# Side-chain replacements in an antibody Fv against a Lentisphaera FHA domain containing protein

The target is an FHA domain containing protein from Lentisphaera: MKGIKKHRVAFLDIKRLDEQVQTYKLKEGDTIIGRTKDNSIQLAFPNISRHHSKISFSNETYSIEDLESTNGTYVNGISIAKCVLHPNDVIEIGDTHLFYYEREELIS

The starting Fv, numbered sequentially along each chain: VH: QVQLKESGPGLVAPSQSLSITCTVSGFSLTSNNVHWVRQPPGKGLEWLGVILTNGRTHYNSALMSRVSISKDNSKSQVFLKMKSLQTDDTAMYYCARLNLDDDEDNGGGDYWGQGTSVTVSS VL: QAVVTQESALTTSPGETVTLTCRSSTGAITKRQFVNWVQEKPDHLFTGLIGGTSNRTPGVPARFSGSLIGDKAALTITGAQTEDEAIYFCALRFMQTLVFGGGTKLTVL

All structures and outcomes here come from prediction, not from measurement.

## Heavy-chain Asn33His, light-chain Arg93Asn

This pair is expected to weaken the complex greatly, so the starting Fv remains the working design. Heavy-chain Asn33 hydrogen-bonds to target Asn71, and light-chain Arg93 to the backbone of target Glu68 and Ser69. The mutant cannot be placed reliably on the target. Asparagine may be too short to reach that backbone, but either replacement could be responsible.

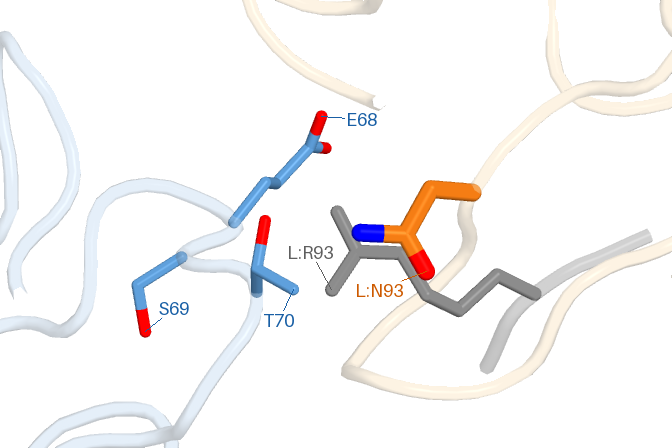
Light-chain Arg93Asn, with the old side chain gray, the new one orange, and target Glu68, Ser69 and Thr70 blue. Only one of the repeated predictions is pictured each time, with dashes for its possible hydrogen bonds; only those that persist from model to model count as bonds in the text.

## Heavy-chain Ser31Ile, Leu52Ile and Asp101Gly

Relative to the working design, these replacements strengthen the predicted association, and all are carried forward. Heavy-chain Ile31 rests against target Pro46, where serine had no steady contact. Heavy-chain Ile52 keeps leucine's contact with target Asn71 and adds Tyr74, so better nonpolar packing is a plausible contributor.

Heavy-chain Gly101 gives up a hydrogen bond to target Thr70, but the neighbouring heavy-chain Asp102 backbone supplies one. Heavy-chain Thr53 gains a hydrogen bond to target Asn71, while heavy-chain Asp103 loses its salt bridge with target Arg35.

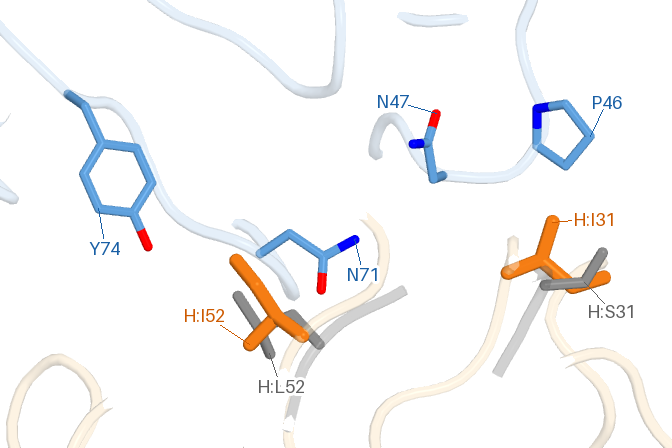
Heavy-chain Leu52Ile and Ser31Ile with target Pro46, Asn47, Asn71 and Tyr74.

## Heavy-chain Asn33Ser and Asn54Asp, light-chain Phe34His

Predicted binding deteriorates sharply, and the mutant is set aside. Heavy-chain Ser33 still bonds to target Asn71, but heavy-chain Asp54 loses asparagine's hydrogen bonds to target Glu92 and the Gly94 backbone. Aspartate lacks the amide donor and may repel the glutamate. Light-chain His34 also drops phenylalanine's packing against target Glu68.

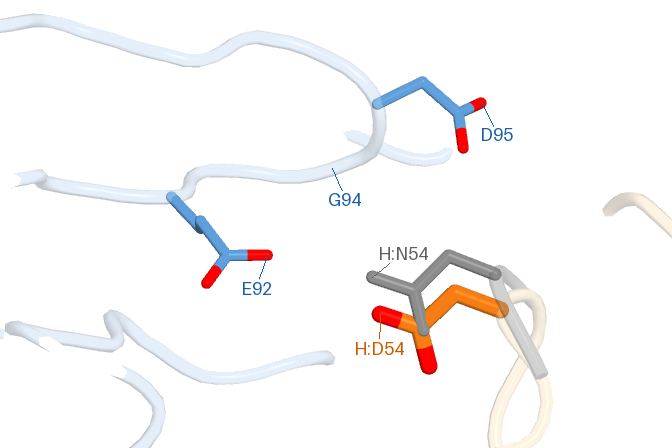
Heavy-chain Asn54Asp with target Glu92, Gly94 and Asp95.

## Light-chain Arg32Gln, Phe34Asn and Arg93Asn

These replacements are expected to weaken the complex greatly and are not kept. Light-chain Gln32 still lies against target Glu68 but cannot form arginine's salt bridge. Neither new asparagine makes a steady contact, which removes the ring packing on target Glu68 and the hydrogen bonds to the target backbone at Ser69 and Thr70.

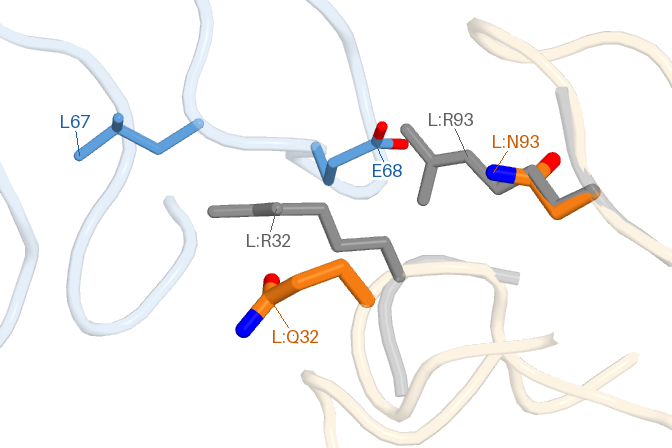
Light-chain Arg32Gln and Arg93Asn with target Leu67 and Glu68, the old binder overlaid on the new pose.

## Heavy-chain Ile31Ser and Ile52Leu

Relative to the working design, this reversion weakens the modelled association, so both isoleucines stay. Heavy-chain Ser31 only grazes target Pro46, and heavy-chain Leu52 loses target Tyr74. Nearby, heavy-chain Asn54 and Arg56 lose hydrogen bonds to target Glu92 and Gly77, respectively. Because heavy-chain Gly101 is retained, this comparison shows that the isoleucines contribute as a pair, without separating them.

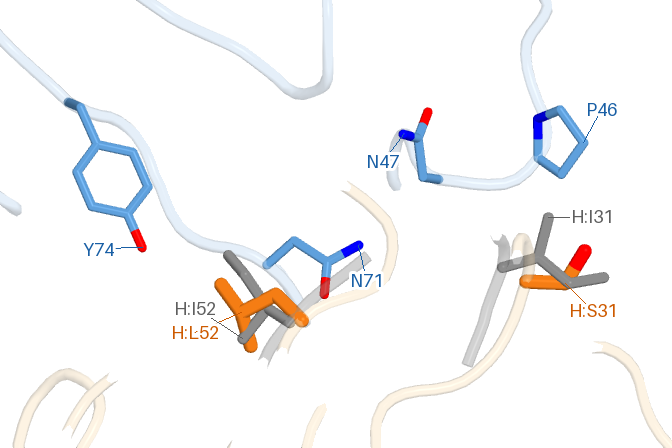
Heavy-chain Ile52Leu and Ile31Ser with target Pro46, Asn47, Asn71 and Tyr74.

## Heavy-chain Asp102Pro, light-chain Arg32Ser and Gln96Phe

Computed binding deteriorates severely, and the working design stands. The replacements remove the charges that pair heavy-chain Asp102 with target Arg50 and light-chain Arg32 with target Glu68. Light-chain Gln96 sits lightly against target Asn71, Gly72 and their neighbours, where a bulky ring might not fit. With no dependable model of the mutant complex, the cause remains open.

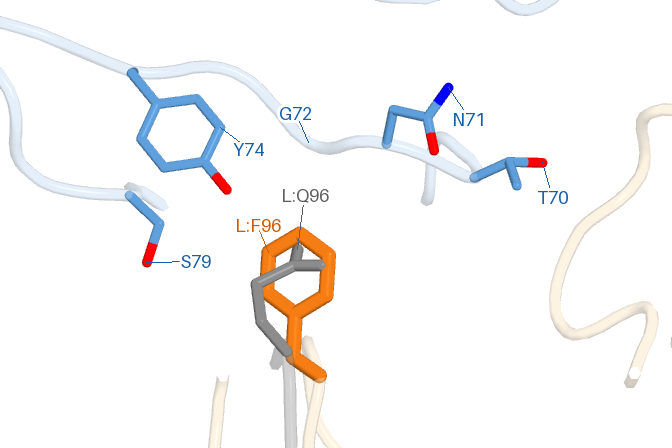
Light-chain Gln96Phe with target Thr70, Asn71, Gly72, Tyr74 and Ser79.

## Heavy-chain Arg56Lys and Gly101Lys, light-chain Phe34Leu

This mutant is expected to form a weaker complex and is dropped. Heavy-chain Lys56 preserves the packing on target Tyr74 and the salt bridge with Glu92, but loses arginine's hold on target Gly77. Heavy-chain Lys101 merely brushes the target, and light-chain Leu34 loses contact with target Glu68. Conserving charge or hydrophobicity does not necessarily conserve contacts.

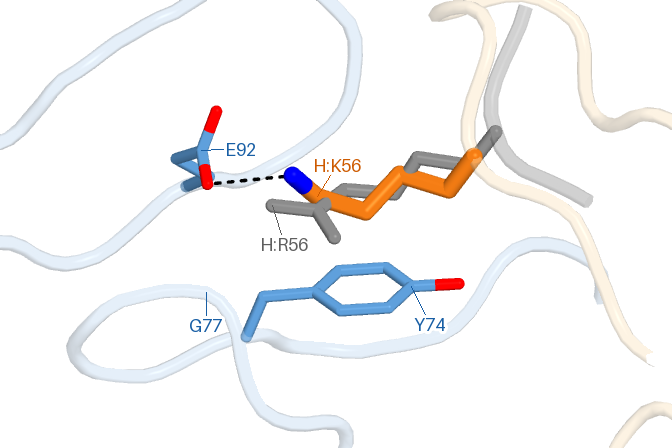
Heavy-chain Arg56Lys with target Tyr74, Gly77 and Glu92.

## Heavy-chain Asp102Pro, light-chain Phe34Tyr

Relative to the working design, this pair strengthens the predicted association and is adopted. Light-chain Tyr34 keeps the ring against target Glu68 and adds a hydrogen bond to its backbone, presumably through the hydroxyl. Heavy-chain Pro102 trades aspartate's polar contacts, including the salt bridge with target Arg50, for packing on target Thr70, and may stiffen its loop. The same proline appeared in a much poorer mutant, so a combined result need not condemn each component.

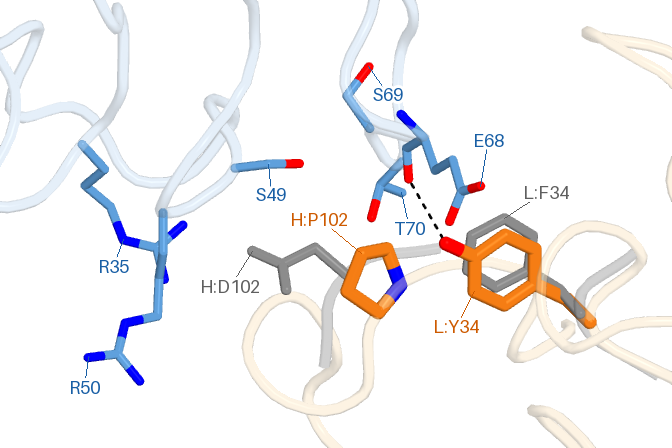
Heavy-chain Asp102Pro and light-chain Phe34Tyr with target Ser49, Arg50, Glu68 and Thr70.

## Heavy-chain Glu104Asp and Gly107Asp

Predicted binding remains comparable, and the working design is unchanged. The shorter heavy-chain Asp104 loses glutamate's packing on target Arg50, while heavy-chain position 107 makes no lasting contact as either residue. Extra negative charge without a partner appears to offer little.

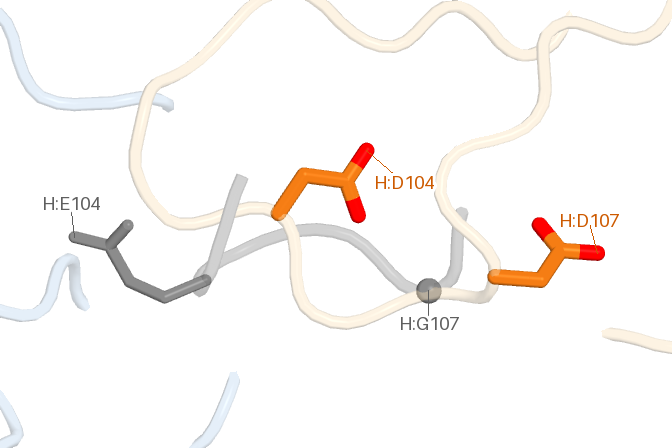
Heavy-chain Glu104Asp and Gly107Asp, the old binder overlaid on the new pose, with no target residue near enough to draw.

## Heavy-chain Arg56Thr, light-chain Arg93Thr

The two threonines are expected to weaken the complex greatly and are discarded. No trustworthy pose emerges. Threonine is short and neutral, so it probably cannot reproduce heavy-chain Arg56's salt bridge with target Glu92, or light-chain Arg93's reach to the backbone of target Ser69 and Thr70.

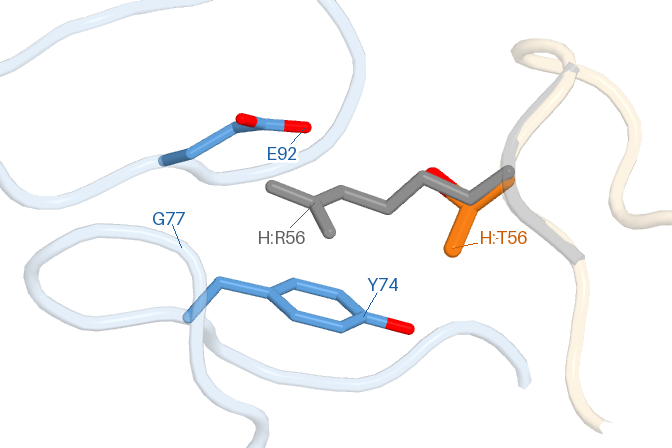
Heavy-chain Arg56Thr with target Tyr74, Gly77 and Glu92, the mutant overlaid on the earlier design's pose.

## Heavy-chain Glu104Asp, light-chain Arg32Lys

Relative to the working design, these replacements strengthen the computed association, and both are kept. This time heavy-chain Asp104 forms a salt bridge with target Arg50. Light-chain Lys32 stays against target Glu68 but loses arginine's salt bridge. The new ion pair may explain the gain, although the same aspartate made no steady contact alongside heavy-chain Gly107Asp, and neither replacement is tested alone.

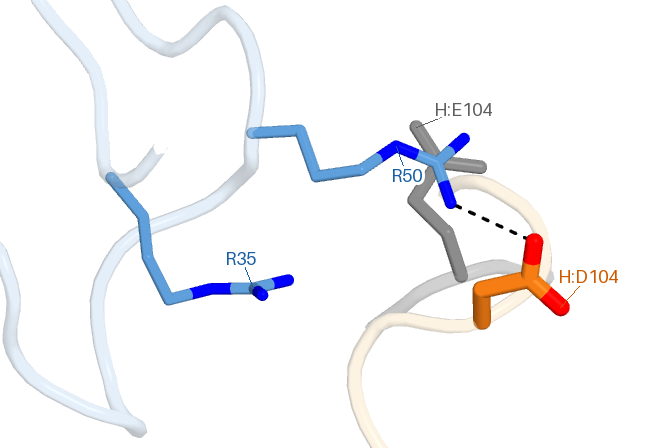
Heavy-chain Glu104Asp with target Arg35 and Arg50.

## Heavy-chain Asp105His, light-chain Met95Leu

Modelled binding deteriorates sharply, so neither replacement is retained. Heavy-chain His105 exchanges a salt bridge with target Arg35 for a hydrogen bond to the target Pro46 backbone. Light-chain Met95 lies along target Ser79, Ile80 and Ala81, whereas the shorter, branched leucine reaches only Ala81. A new salt bridge from heavy-chain Asp103 to target Arg50 apparently does not compensate.

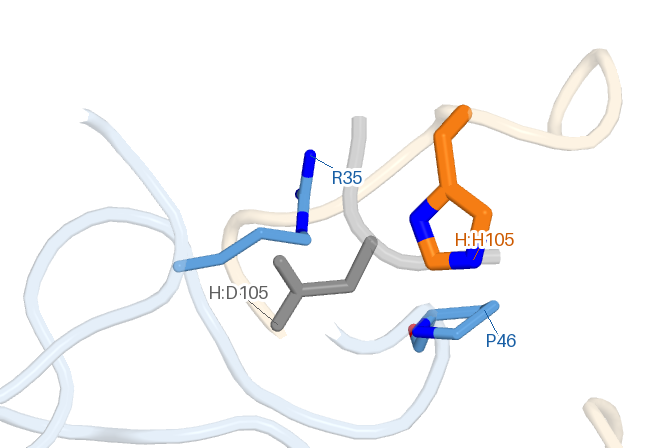
Heavy-chain Asp105His with target Arg35 and Pro46, the old binder overlaid on the new pose.

## Light-chain Tyr34Asn and Met95Leu

This pair is expected to give a much weaker complex and is set aside. Light-chain Asn34 scarcely reaches target Glu68, losing tyrosine's packing and hydrogen bond, and light-chain Leu95 again contacts only target Ala81. Two poor results cast suspicion on this leucine, though each includes another plausible cause.

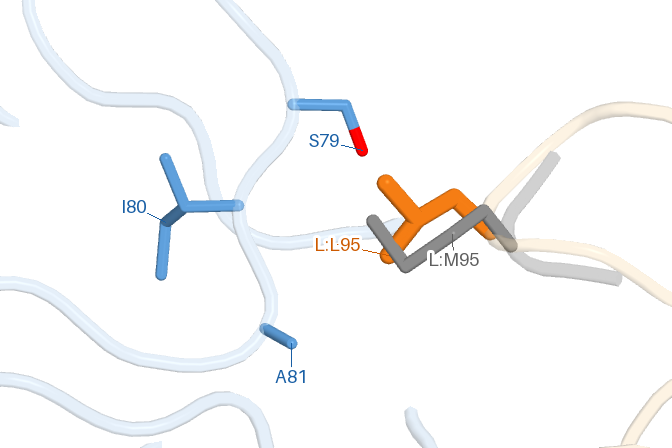
Light-chain Met95Leu with target Ser79, Ile80 and Ala81.

## Heavy-chain Asn54His and His58Trp, light-chain Gln96Leu

Relative to the working design, this combination greatly weakens the predicted association and is dropped. The existing residues all make hydrogen bonds: heavy-chain Asn54 to the target Gly94 backbone, heavy-chain His58 to target Tyr74, and light-chain Gln96 to target Ser79. Larger rings and a nonpolar leucine could disrupt these, but the mutant's position is too uncertain to tell.

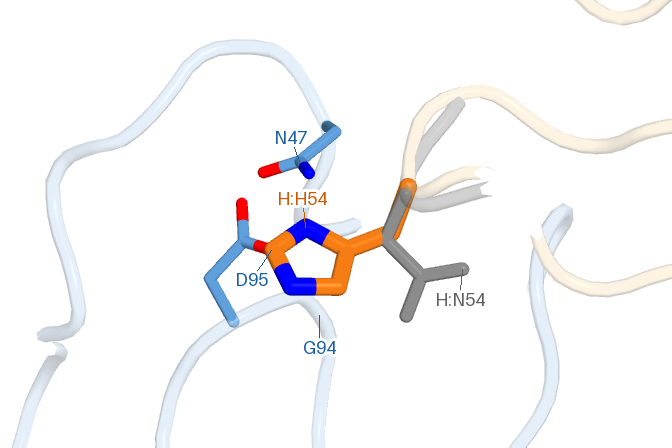
Heavy-chain Asn54His with target Asn47, Gly94 and Asp95, the mutant overlaid on the earlier design's pose.

## Heavy-chain Thr53Leu, light-chain Arg93Lys

Predicted binding deteriorates severely, leaving the working design in place. No reliable complex is modelled, so the explanation rests on chemistry. Heavy-chain Thr53 hydrogen-bonds to target Asn47 and Asn71, and leucine lacks its hydroxyl. Light-chain Lys93 keeps the charge but may not span the target backbone at Ser69 and Thr70 as arginine's broad guanidinium group can.

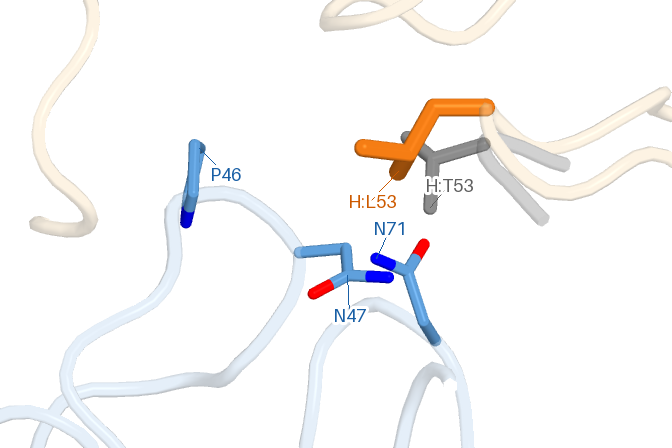
Heavy-chain Thr53Leu with target Pro46, Asn47 and Asn71.

## Heavy-chain Arg56Met, light-chain Arg93Leu

These replacements are expected to weaken the complex greatly and are not adopted. The mutant finds no convincing placement. Its nonpolar side chains can supply neither the salt bridge with target Glu92 nor the hydrogen bonds to target Ser69 and Thr70, and either loss could matter.

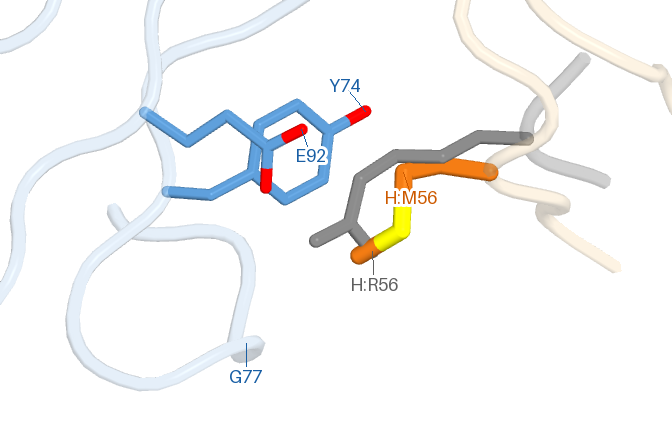
Heavy-chain Arg56Met with target Tyr74, Gly77 and Glu92.

## The resulting design

The best design overall is: VH: QVQLKESGPGLVAPSQSLSITCTVSGFSLTINNVHWVRQPPGKGLEWLGVIITNGRTHYNSALMSRVSISKDNSKSQVFLKMKSLQTDDTAMYYCARLNLGPDDDNGGGDYWGQGTSVTVSS VL: QAVVTQESALTTSPGETVTLTCRSSTGAITKKQYVNWVQEKPDHLFTGLIGGTSNRTPGVPARFSGSLIGDKAALTITGAQTEDEAIYFCALRFMQTLVFGGGTKLTVL

It carries heavy-chain Ser31Ile, Leu52Ile, Asp101Gly, Asp102Pro and Glu104Asp, with light-chain Arg32Lys and Phe34Tyr. Its interface is modelled confidently, and its predicted binding is far better than that of the starting Fv.

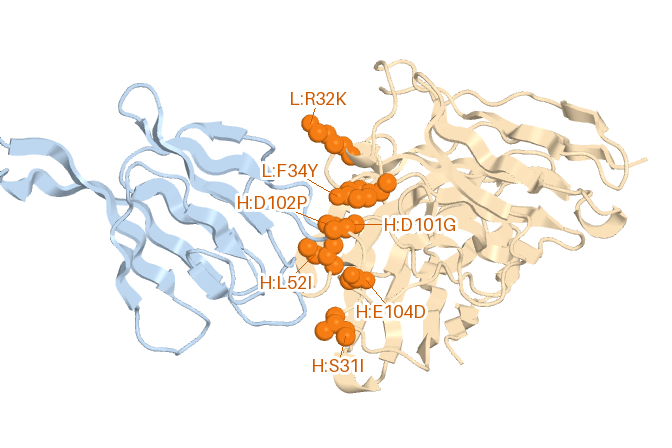
The whole final complex, with the target pale blue, the binder pale orange, and side chains that differ from the start as orange spheres.

## What this target wants from a binder

The predictions favor hydrogen bonds and close packing around the target loop from Glu68 to Asn71. Light-chain Arg93 and Tyr34 bond to its backbone, heavy-chain Asn33 and Thr53 offer small polar partners to target Asn71, and heavy-chain Pro102 and light-chain Lys32 pack alongside.

Around that loop, they favor isoleucines at heavy-chain 31 and 52, against target Pro46 and Asn71, and a long, flexible methionine at light-chain 95, across target Ser79 to Ala81. Charges are best placed where they have partners: heavy-chain Asp104 and Asp105 facing target Arg50 and Arg35, and heavy-chain Arg56 facing target Glu92. Heavy-chain Asn54 and His58 and light-chain Gln96 complete the hydrogen bonding.

The predictions discourage replacing heavy-chain Arg56 or light-chain Arg93, even with lysine, removing the six-membered ring at light-chain 34, putting an acid at heavy-chain 54, or losing the one at heavy-chain 105. Because every mutant combines replacements, these single-position preferences remain inferences.